# Side-chain preferences of a minibinder against an Mth938 domain-containing protein

A tryptophan carried on a loop is the most distinctive residue of the site considered here, on an Mth938 domain-containing protein from Euteleostomi. The binder is a helical miniprotein of 63 residues. All structures and binding outcomes described below come from computation, not from measurement.

Target sequence: MMSSPEIASLSWGQMMVKGCSTTYKDCKVWPGGSRTWDWRETGTNHSPGVQPADLEEVVKKGVKTLVIGRGMSEALQVPASTVEYLKKNGIDVLVLQTEKAVKEYNALVAQGVKVGGVFHSTC

Starting binder sequence: VSRREREYRAASRLIKRHFTAAEQREMGRSPRAFRRVFDRLARRLPGLRREIYRTMEFMMPNW

The predicted pose of the binder on its target:
């Protein structure tokens, strides 16, 4: 099993994943990988917010827990239907302000949990 | 450090320096609200107008 990568740094508009040279604004992470979270792929906007389509790639990696960073100022909405999608897939979900989300994600990584996440590092 | 990374860092510095948490929340409500917040800042700081609108244009597609 591939381990979940640690998030090495977070500041407004910037994220780094340990072992990856890419600077991210919005980021998906999963056991063994990370990539840019590009909202144009799914048509996501801050409202009504995160869609199941944004999470499907991470869910398919078989994570036990998925952390959603909803923005540095919590502007990104996470509809109840998206939370229910995760619950129906047997996934524990945390929806948090992105600084708190990164702290909780890294704590789960350190515990050896199969954790994934999607993080919005701007509004 | 790539050009895109430098642009993110520059945009981050401008946002952190000049927008309150409330304004950062306002800019996230819609594309119109995003533009409105930047327009308002450009009126408050006319000497930074070019930098403000460059940041807005960089961030608009994925804010």
């Amino acid at each position: 099993m591939m381990s979940s990568p640690e998030i090495a740094s977070l500041s407004w508009g910037q994220m780094m994943v340990k072992g990856c040279s890419t600077t991210y604004k919005d980021c998906k992470v999963w056991p063994g990988g990370s990539r840019t979270w590009d909202w144009r792929e799914t048509g996501t906007n801050h409202s009504p917010g995160v869609q199941p389509a944004d999470l499907e790639e991470v869910v398919k990696k078989g994570v036990k827990t998925l952390v959603i960073g909803r923005g540095m100022s919590e502007a990104l909405q996470v509809p109840a239907s998206t939370v229910e999608y995760l619950k129906k897939n047997g996934i524990d979900v945390l929806v948090l302000q992105t600084e708190k989300a990164v702290k909780e994600y890294n704590a789960l990584v350190a515990q050896g949990v199969k954790v994934g996440g999607v993080f919005h590092s701007t509004c | 450090v790539s050009r895109r990374e430098r642009e993110y860092r520059a945009a981050s510095r401008l946002i952190k320096r000049h927008f309150t948490a409330a304004e950062q929340r306002e800019m996230g409500r819609s594309p119109r609200a995003f533009r409105r917040v930047f327009d308002r800042l450009a009126r408050r700081l006319p000497g930074l107008r070019r930098e403000i609108y460059r940041t807005m244009e960089f961030m608009m597609p994925n804010w």

Mutations are always in the binder. Each mutant is built on, and compared with, the current lead, meaning the highest-ranked design up to that point. The starting design holds that role at first, although it cannot be placed on the target with confidence.

## Around the target's Trp12 and Lys25

Mutating methionine 59 to leucine, in helix 4, gives a design that ranks higher and becomes the current lead. The binder now adopts a defined pose, with Leu59 resting against the target's Trp12. There are no reliable earlier contacts for comparison, but leucine is less flexible than methionine and may offer the indole ring a steadier hydrophobic surface.

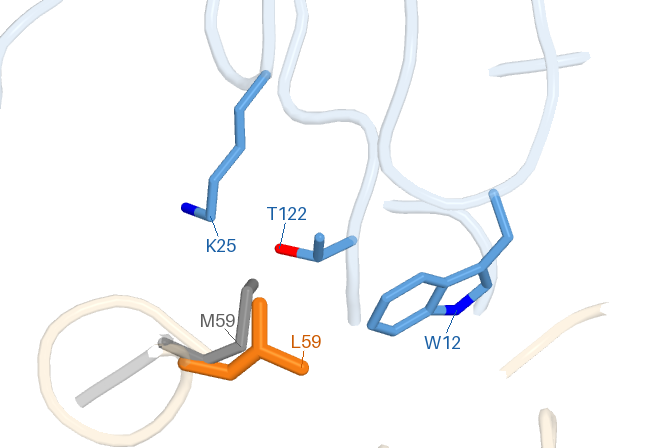
Methionine 59 to leucine, with the old side chain in gray, the new one in orange, and the target's Trp12, Lys25 and Thr122 in blue. These views use one predicted model apiece and draw its polar contacts as dashes; some don't hold up in repeat predictions, and the text doesn't count them.

Tyrosine 8 to leucine, in helix 1, is predicted to strengthen binding greatly, and it is carried forward. Both side chains lie against the target's Lys25, so the contacts alone do not explain the gain. Leucine may fit the hydrocarbon stem of the lysine better than a bulky phenol ring does.

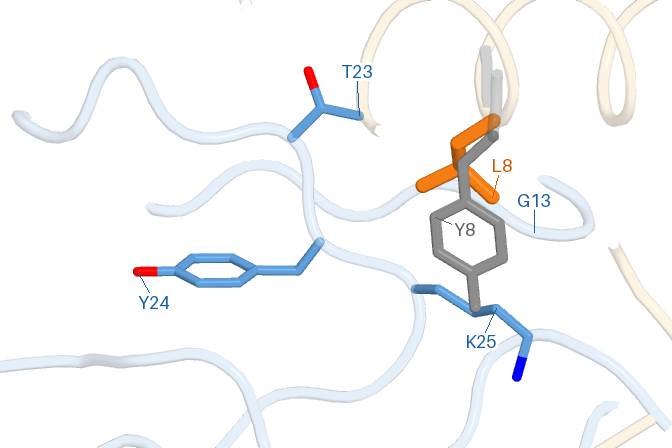
Tyrosine 8 to leucine, beside the target's Gly13, Thr23, Tyr24 and Lys25.

## The binder's C-terminus and the Trp12 patch

With tryptophan 63 to alanine, at the binder's C-terminus, the design ranks far lower, and the current lead stands. Trp63 packs against the target's His46, Ala75 and Cys123, and alanine gives up all of this packing. Its backbone still hydrogen-bonds to the target's Thr122 and Cys123 and also reaches His120, which suggests that backbone bonds cannot replace the ring.

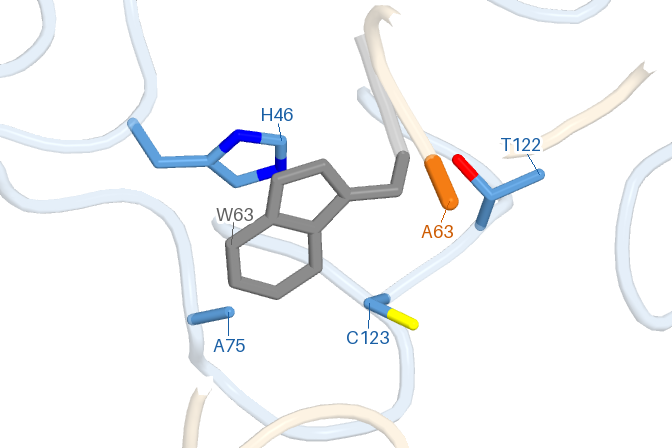
Tryptophan 63 to alanine, with the target's His46, Ala75, Thr122 and Cys123.

Isoleucine 15 to leucine, in helix 1, is predicted to weaken binding sharply and is set aside. Either isomer touches the target's Trp12, and no lost contact accounts for the result. Moving the branch point away from the backbone may give a shape that sits poorly beside the indole.

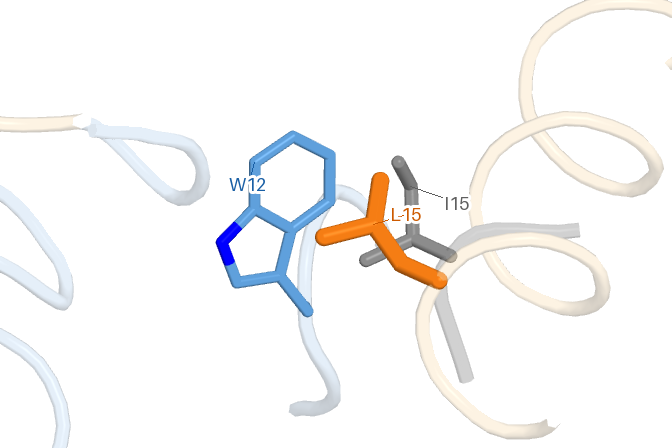
Isoleucine 15 to leucine, next to the target's Trp12.

A mutant combining isoleucine 15 to valine, glycine 28 to tryptophan and asparagine 62 to histidine ranks far lower and is dropped. It has no reliable placement on the target. In the current lead, Ile15 meets the target's Trp12, while Gly28 in helix 2 grazes the target's Ser73, Ala75 and Cys123. Asn62 in helix 4 hydrogen-bonds to the target's Lys25 and Asp26 and leans on its Trp39. Crowding at position 28 and disrupted polar contacts at position 62 are both plausible, but this mutant cannot separate the causes.

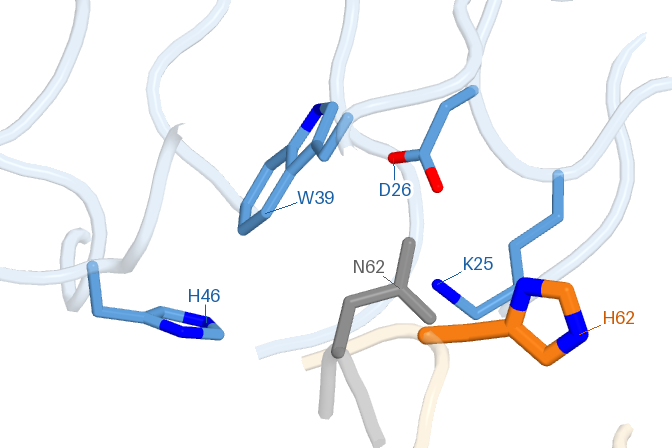
Asparagine 62 to histidine, laid onto the earlier design's pose, with the target's Lys25, Asp26, Trp39 and His46.

Tryptophan 63 to glutamine ranks lower and is not kept. Gln63 retains packing with the target's Cys123 and makes backbone hydrogen bonds to its His46, His120 and Thr122, but no longer packs against His46 or Ala75. Elsewhere, the backbones of binder Arg25 and Gly28 gain bonds to the target's Ser73, while binder Glu5, Ser12 and Phe34 lose interactions with the target's Thr23, Gln14 and Cys123, respectively. A flexible polar terminus seems to let the whole binder shift.

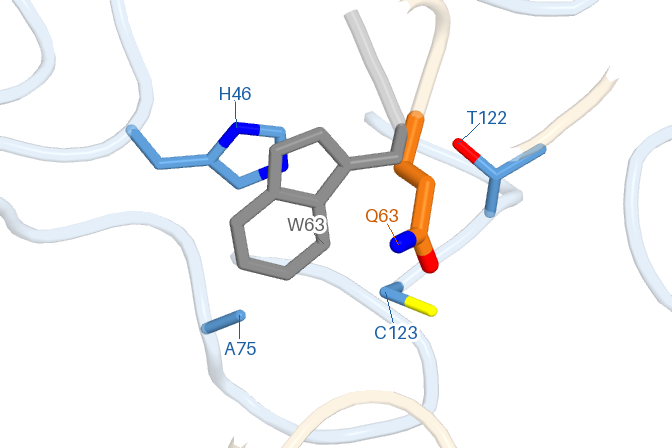
Tryptophan 63 to glutamine, among the target's His46, Ala75, Thr122 and Cys123.

Changing tryptophan 63 to tyrosine leaves the ranking essentially unchanged, so the current lead keeps Trp63. Tyrosine preserves packing against the target's His46 and Cys123, along with the backbone bonds, and adds a backbone bond to its His120. Contact with the target's Ala75 disappears, as does that between binder Phe34 and target Cys123, apparently at little net cost.

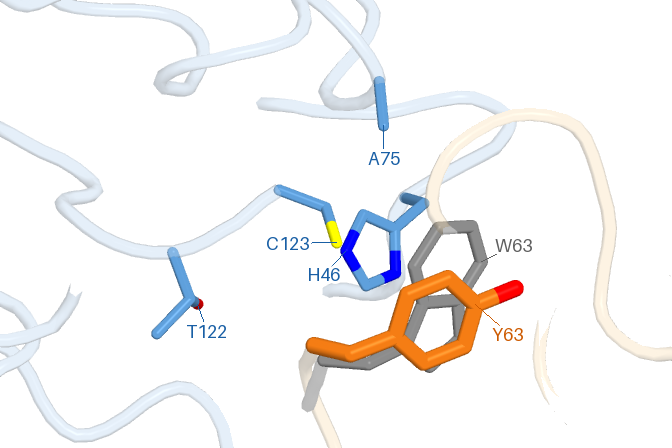
Tryptophan 63 to tyrosine, shown with the target's His46, Ala75, Thr122 and Cys123.

## The helical faces along the target's loops

Together, isoleucine 15 to valine, phenylalanine 34 to arginine and leucine 59 to isoleucine are predicted to weaken binding greatly, and the mutant is set aside. Val15 still meets the target's Trp12, but Ile59 loses steady contact with that ring, and Arg34 in helix 3 does not replace the phenylalanine against the target's Cys123. Binder Trp63 also gives up its packing with the target's His46 and Ala75, and trades a backbone bond to Thr122 for one to His46. The broad loss of nonpolar contact probably matters, though no single mutation can be blamed.

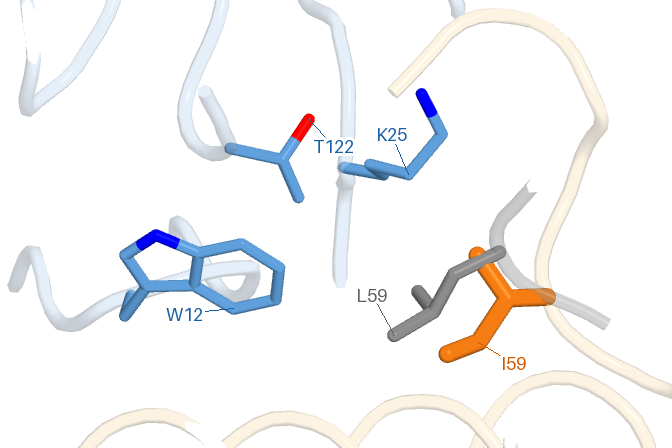
Leucine 59 to isoleucine, near the target's Trp12, Lys25 and Thr122.

In helix 1, the combination of arginine 4 to aspartate, leucine 8 to isoleucine and serine 12 to valine ranks lower and is not retained. Position 4 stays peripheral, brushing the target's Arg40 instead of Lys25, and Ile8 still lies against that lysine. Val12 packs against the target's Gly13 and Gln14 but lacks the hydroxyl with which serine bonds to Gln14 and the Trp12 backbone. Hydrogen bonds from binder Arg9 to target Thr23 and from binder Gln24 to target Ser73 also vanish. New packing, of binder Glu5 on target Thr22 and binder Leu59 on target Lys25, appears not to repay these polar losses.

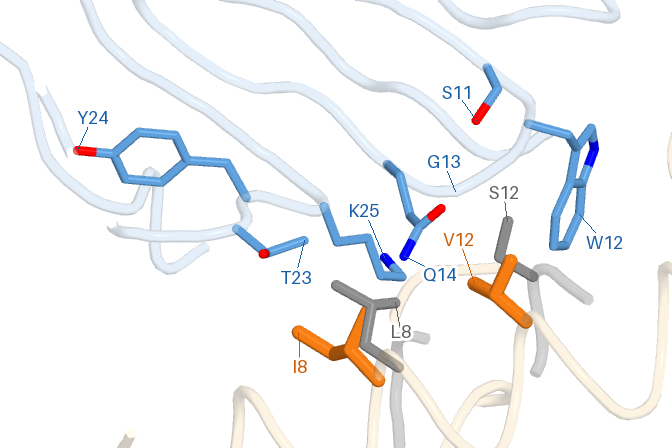
Leucine 8 to isoleucine and serine 12 to valine, with the target's Ser11 to Gln14 and Thr23 to Lys25.

## Around the target's Cys123, Ser73 and Trp12

Tryptophan 63 to phenylalanine ranks about level with the current lead, which stays in place. Like tyrosine, phenylalanine packs against the target's His46 and Cys123, misses Ala75 and adds a backbone bond to His120. Since the three aromatic residues perform alike while alanine and glutamine fall behind, the ring itself appears to be what counts.

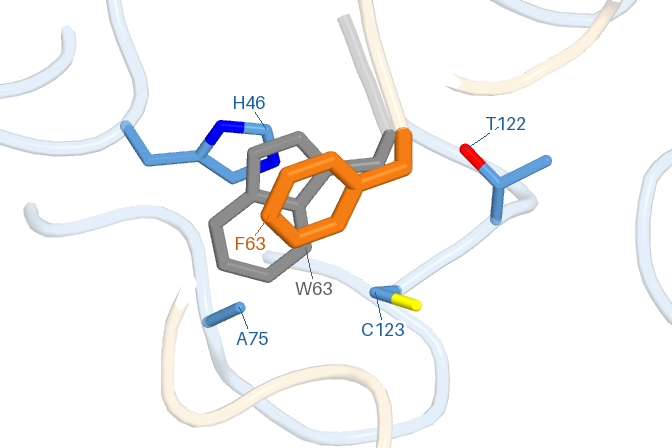
Tryptophan 63 to phenylalanine, beside the target's His46, Ala75, Thr122 and Cys123.

Predicted binding weakens markedly with glycine 28 to methionine, and the mutation is discarded. Gly28 only skims the target's Ser73, Ala75 and Cys123, yet the mutant has no dependable pose. Glycine may be valuable here because having no side chain lets helix 2 approach the target closely.

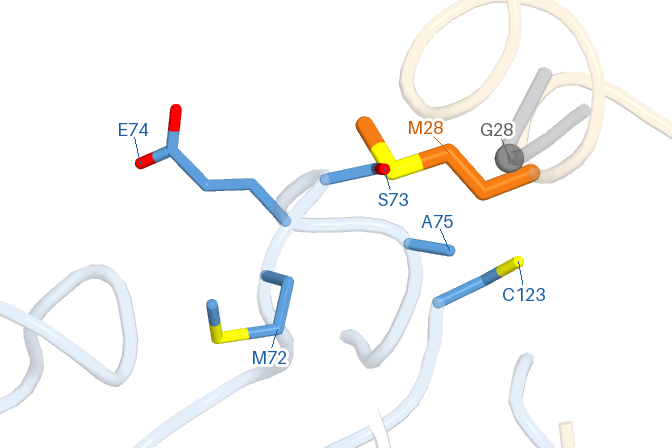
Glycine 28 to methionine, laid onto the earlier design's pose, with the target's Met72 to Ala75 and Cys123.

On its own, isoleucine 15 to valine ranks higher and joins the current lead. Valine contacts the target's Trp12 just as isoleucine does, so any explanation is an inference from shape. It keeps the branching next to the backbone that leucine lacks, and being smaller than isoleucine it may ease crowding at the indole. The two earlier combinations containing Val15 therefore probably suffer from their other mutations.

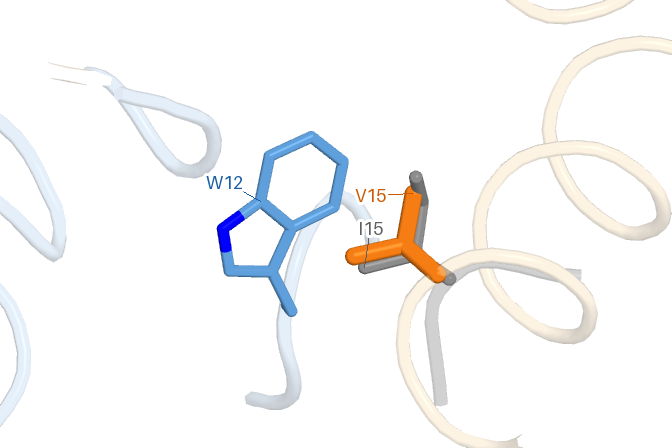
Isoleucine 15 to valine, beside the target's Trp12.

The glycine 28 to isoleucine mutant ranks far lower, so glycine stays. The light contact with the target's Ser73, Ala75 and Cys123 again gives way to a complex that cannot be modelled confidently. Flexible methionine and branched isoleucine fare alike, pointing to a lack of room.

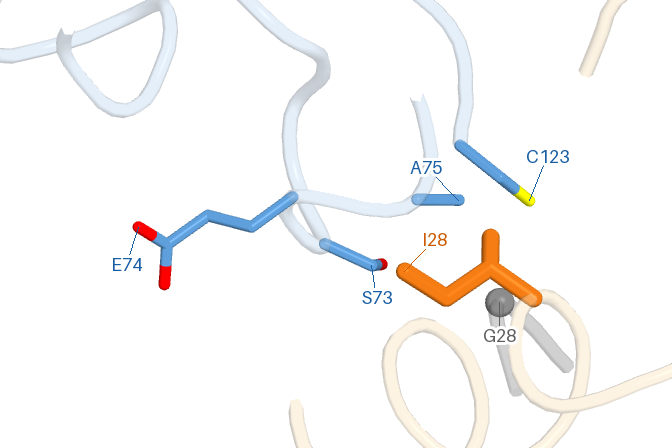
Glycine 28 to isoleucine, superimposed on the earlier design's pose, with the target's Ser73, Glu74, Ala75 and Cys123.

## Between the target's Lys25 and His46

Lysine 16 to arginine, arginine 25 to threonine and asparagine 62 to aspartate are jointly predicted to strengthen binding, and all three enter the current lead. In helix 1, position 16 exchanges a hydrogen bond and packing with the target's Ser11 for packing against Trp12. In helix 2, position 25 remains at the fringe of the target's Ser73. Asp62 keeps the contact with the target's Trp39, forms a salt bridge with its Lys25, packs against and shares a backbone bond with His46, and hydrogen-bonds to Thr122.

These gains may outweigh the like charges now close together, binder Asp62 with target Asp26 and binder Arg4 with target Arg40. Binder Glu5 also gains a bond to the target's Thr23, binder Ser12 swaps its bond to target Gln14 for packing against Gly13, and binder Trp63 loses its backbone bonds to the target's Thr122 and Cys123. Position 62 changes most visibly, but the credit belongs to the set.

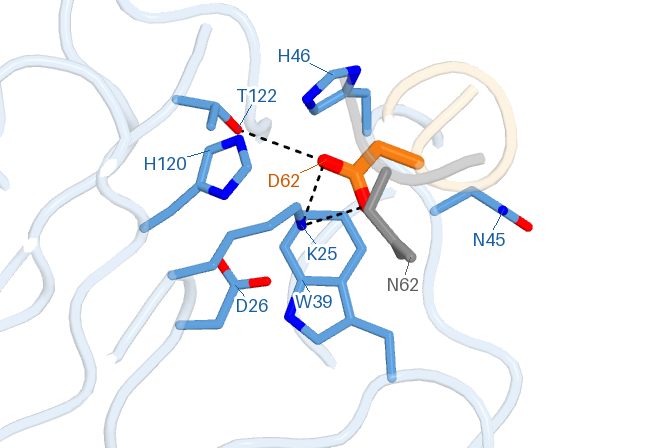
Asparagine 62 to aspartate, with the target's Lys25, Asp26, Trp39, Asn45, His46, His120 and Thr122.

A mutant carrying glutamine 24 to histidine, aspartate 62 to leucine and tryptophan 63 to tyrosine ranks far lower and is dropped. No trustworthy pose emerges. In the current lead, Gln24 in helix 2 rests on the target's Trp12 and bonds through its backbone to Ser73, while Trp63 covers the target's His46 and Ala75. Leucine cannot reproduce the salt bridge of Asp62. Because Tyr63 is tolerated in an earlier background, suspicion falls on the other two mutations, although neither is tested alone.

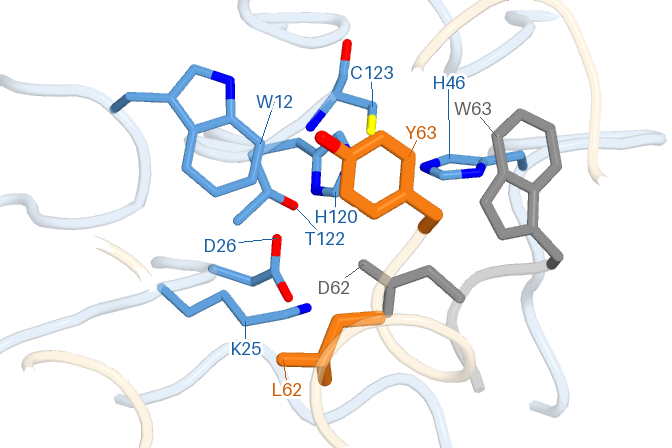
Aspartate 62 to leucine and tryptophan 63 to tyrosine, laid onto the earlier design's pose, with target residues including Lys25, His46, Thr122 and Cys123.

## Helix 1 against the target's Trp12 and Thr23

Arginine 16 to tyrosine is predicted to weaken binding substantially and is not adopted. Arginine lies against the target's Trp12, whereas tyrosine scarcely reaches it, perhaps because a rigid ring cannot follow the path of a long, flexible chain. Binder Ser12 loses its packing with target Gly13, and binder Pro61 its backbone bond to target Asn45. Binder Trp63 regains contact with target Cys123 and binder Arg4 is no longer near target Arg40, but these changes evidently do not compensate.

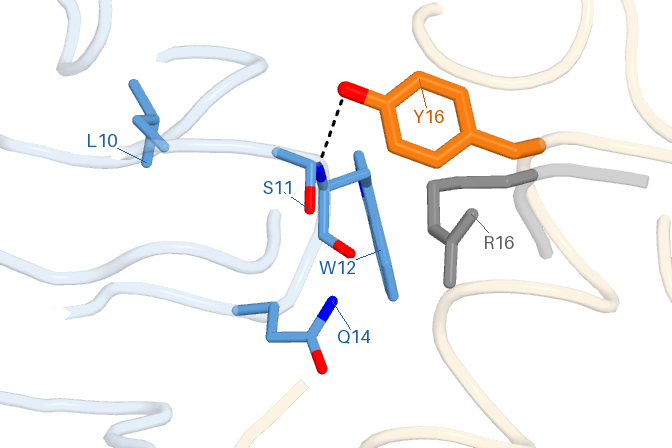
Arginine 16 to tyrosine, near the target's Leu10, Ser11, Trp12 and Gln14.

Mutating arginine 9 to asparagine ranks far lower, leaving the current lead as it is. Arg9 hydrogen-bonds to the target's Thr23, and the mutant finds no well-defined position on the target. Asparagine can form hydrogen bonds too, but is probably too short to span this gap.

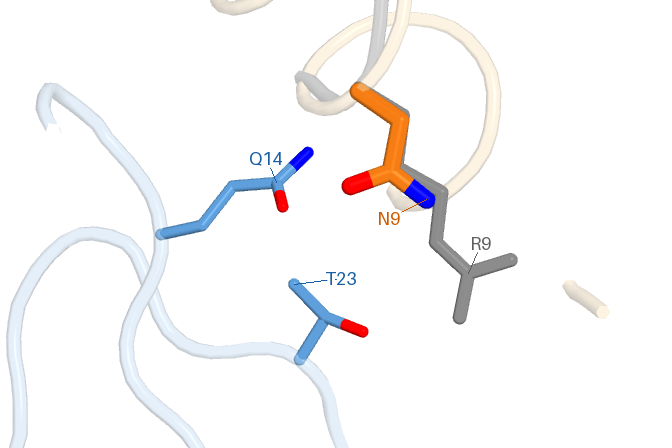
Arginine 9 to asparagine, superimposed on the earlier design's pose, with the target's Gln14 and Thr23.

Leucine 8 to lysine is predicted to weaken binding greatly and is discarded. Leu8 nestles against the target's Thr23 and Lys25, whereas the mutant's placement is uncertain. A positive charge beside the target's lysine would be expected to turn a nonpolar contact into a repulsive one.

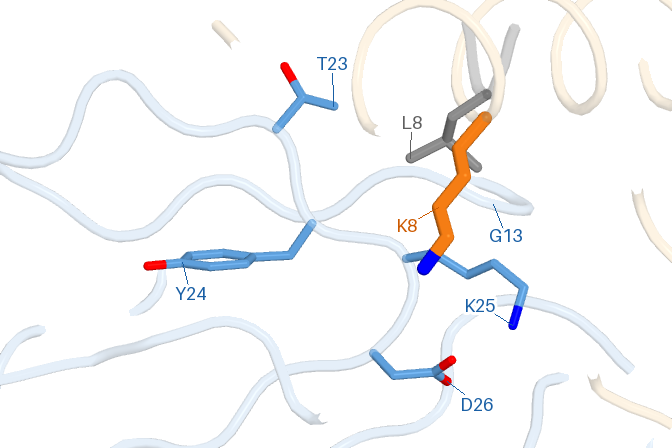
Leucine 8 to lysine, laid onto the earlier design's pose, with the target's Gly13 and Thr23 to Asp26.

## The interface as a whole

The best design of the series carries tyrosine 8 to leucine, isoleucine 15 to valine, lysine 16 to arginine, arginine 25 to threonine, methionine 59 to leucine and asparagine 62 to aspartate. It ranks far higher than the starting design, and its interface is predicted with confidence.

Final binder sequence: VSRRERELRAASRLVRRHFTAAEQTEMGRSPRAFRRVFDRLARRLPGLRREIYRTMEFLMPDW

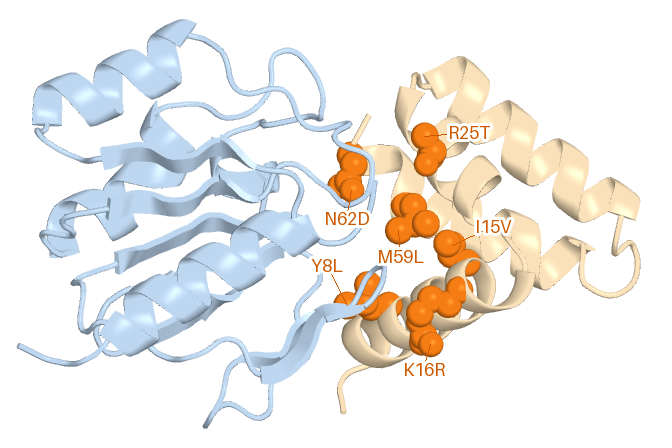
The whole final complex, with the target in pale blue, the binder in pale orange and the side chains that differ from the start as orange spheres.

The predictions favor a binder that surrounds the target's Trp12 with closely fitted side chains, here Val15, Arg16, Gln24, Met27 and Leu59. Shape matters as much as hydrophobicity: position 15 does best with small, branched valine, and position 59 with leucine. Along the target's Thr23 and Lys25, they favor leucine at binder position 8 and a long hydrogen-bond donor at position 9, with binder Glu5 and Ser12 adding polar contacts nearby. Position 63 needs an aromatic ring against the target's His46, while binder Phe34 covers the target's Cys123. An aspartate at position 62 that pairs with the target's Lys25 belongs to the best combination, though its separate contribution is untested.

The predictions argue against bulk in place of glycine 28, a small or polar nonaromatic residue at position 63, lysine or tyrosine at position 8, asparagine at position 9, leucine at position 15 and tyrosine at position 16.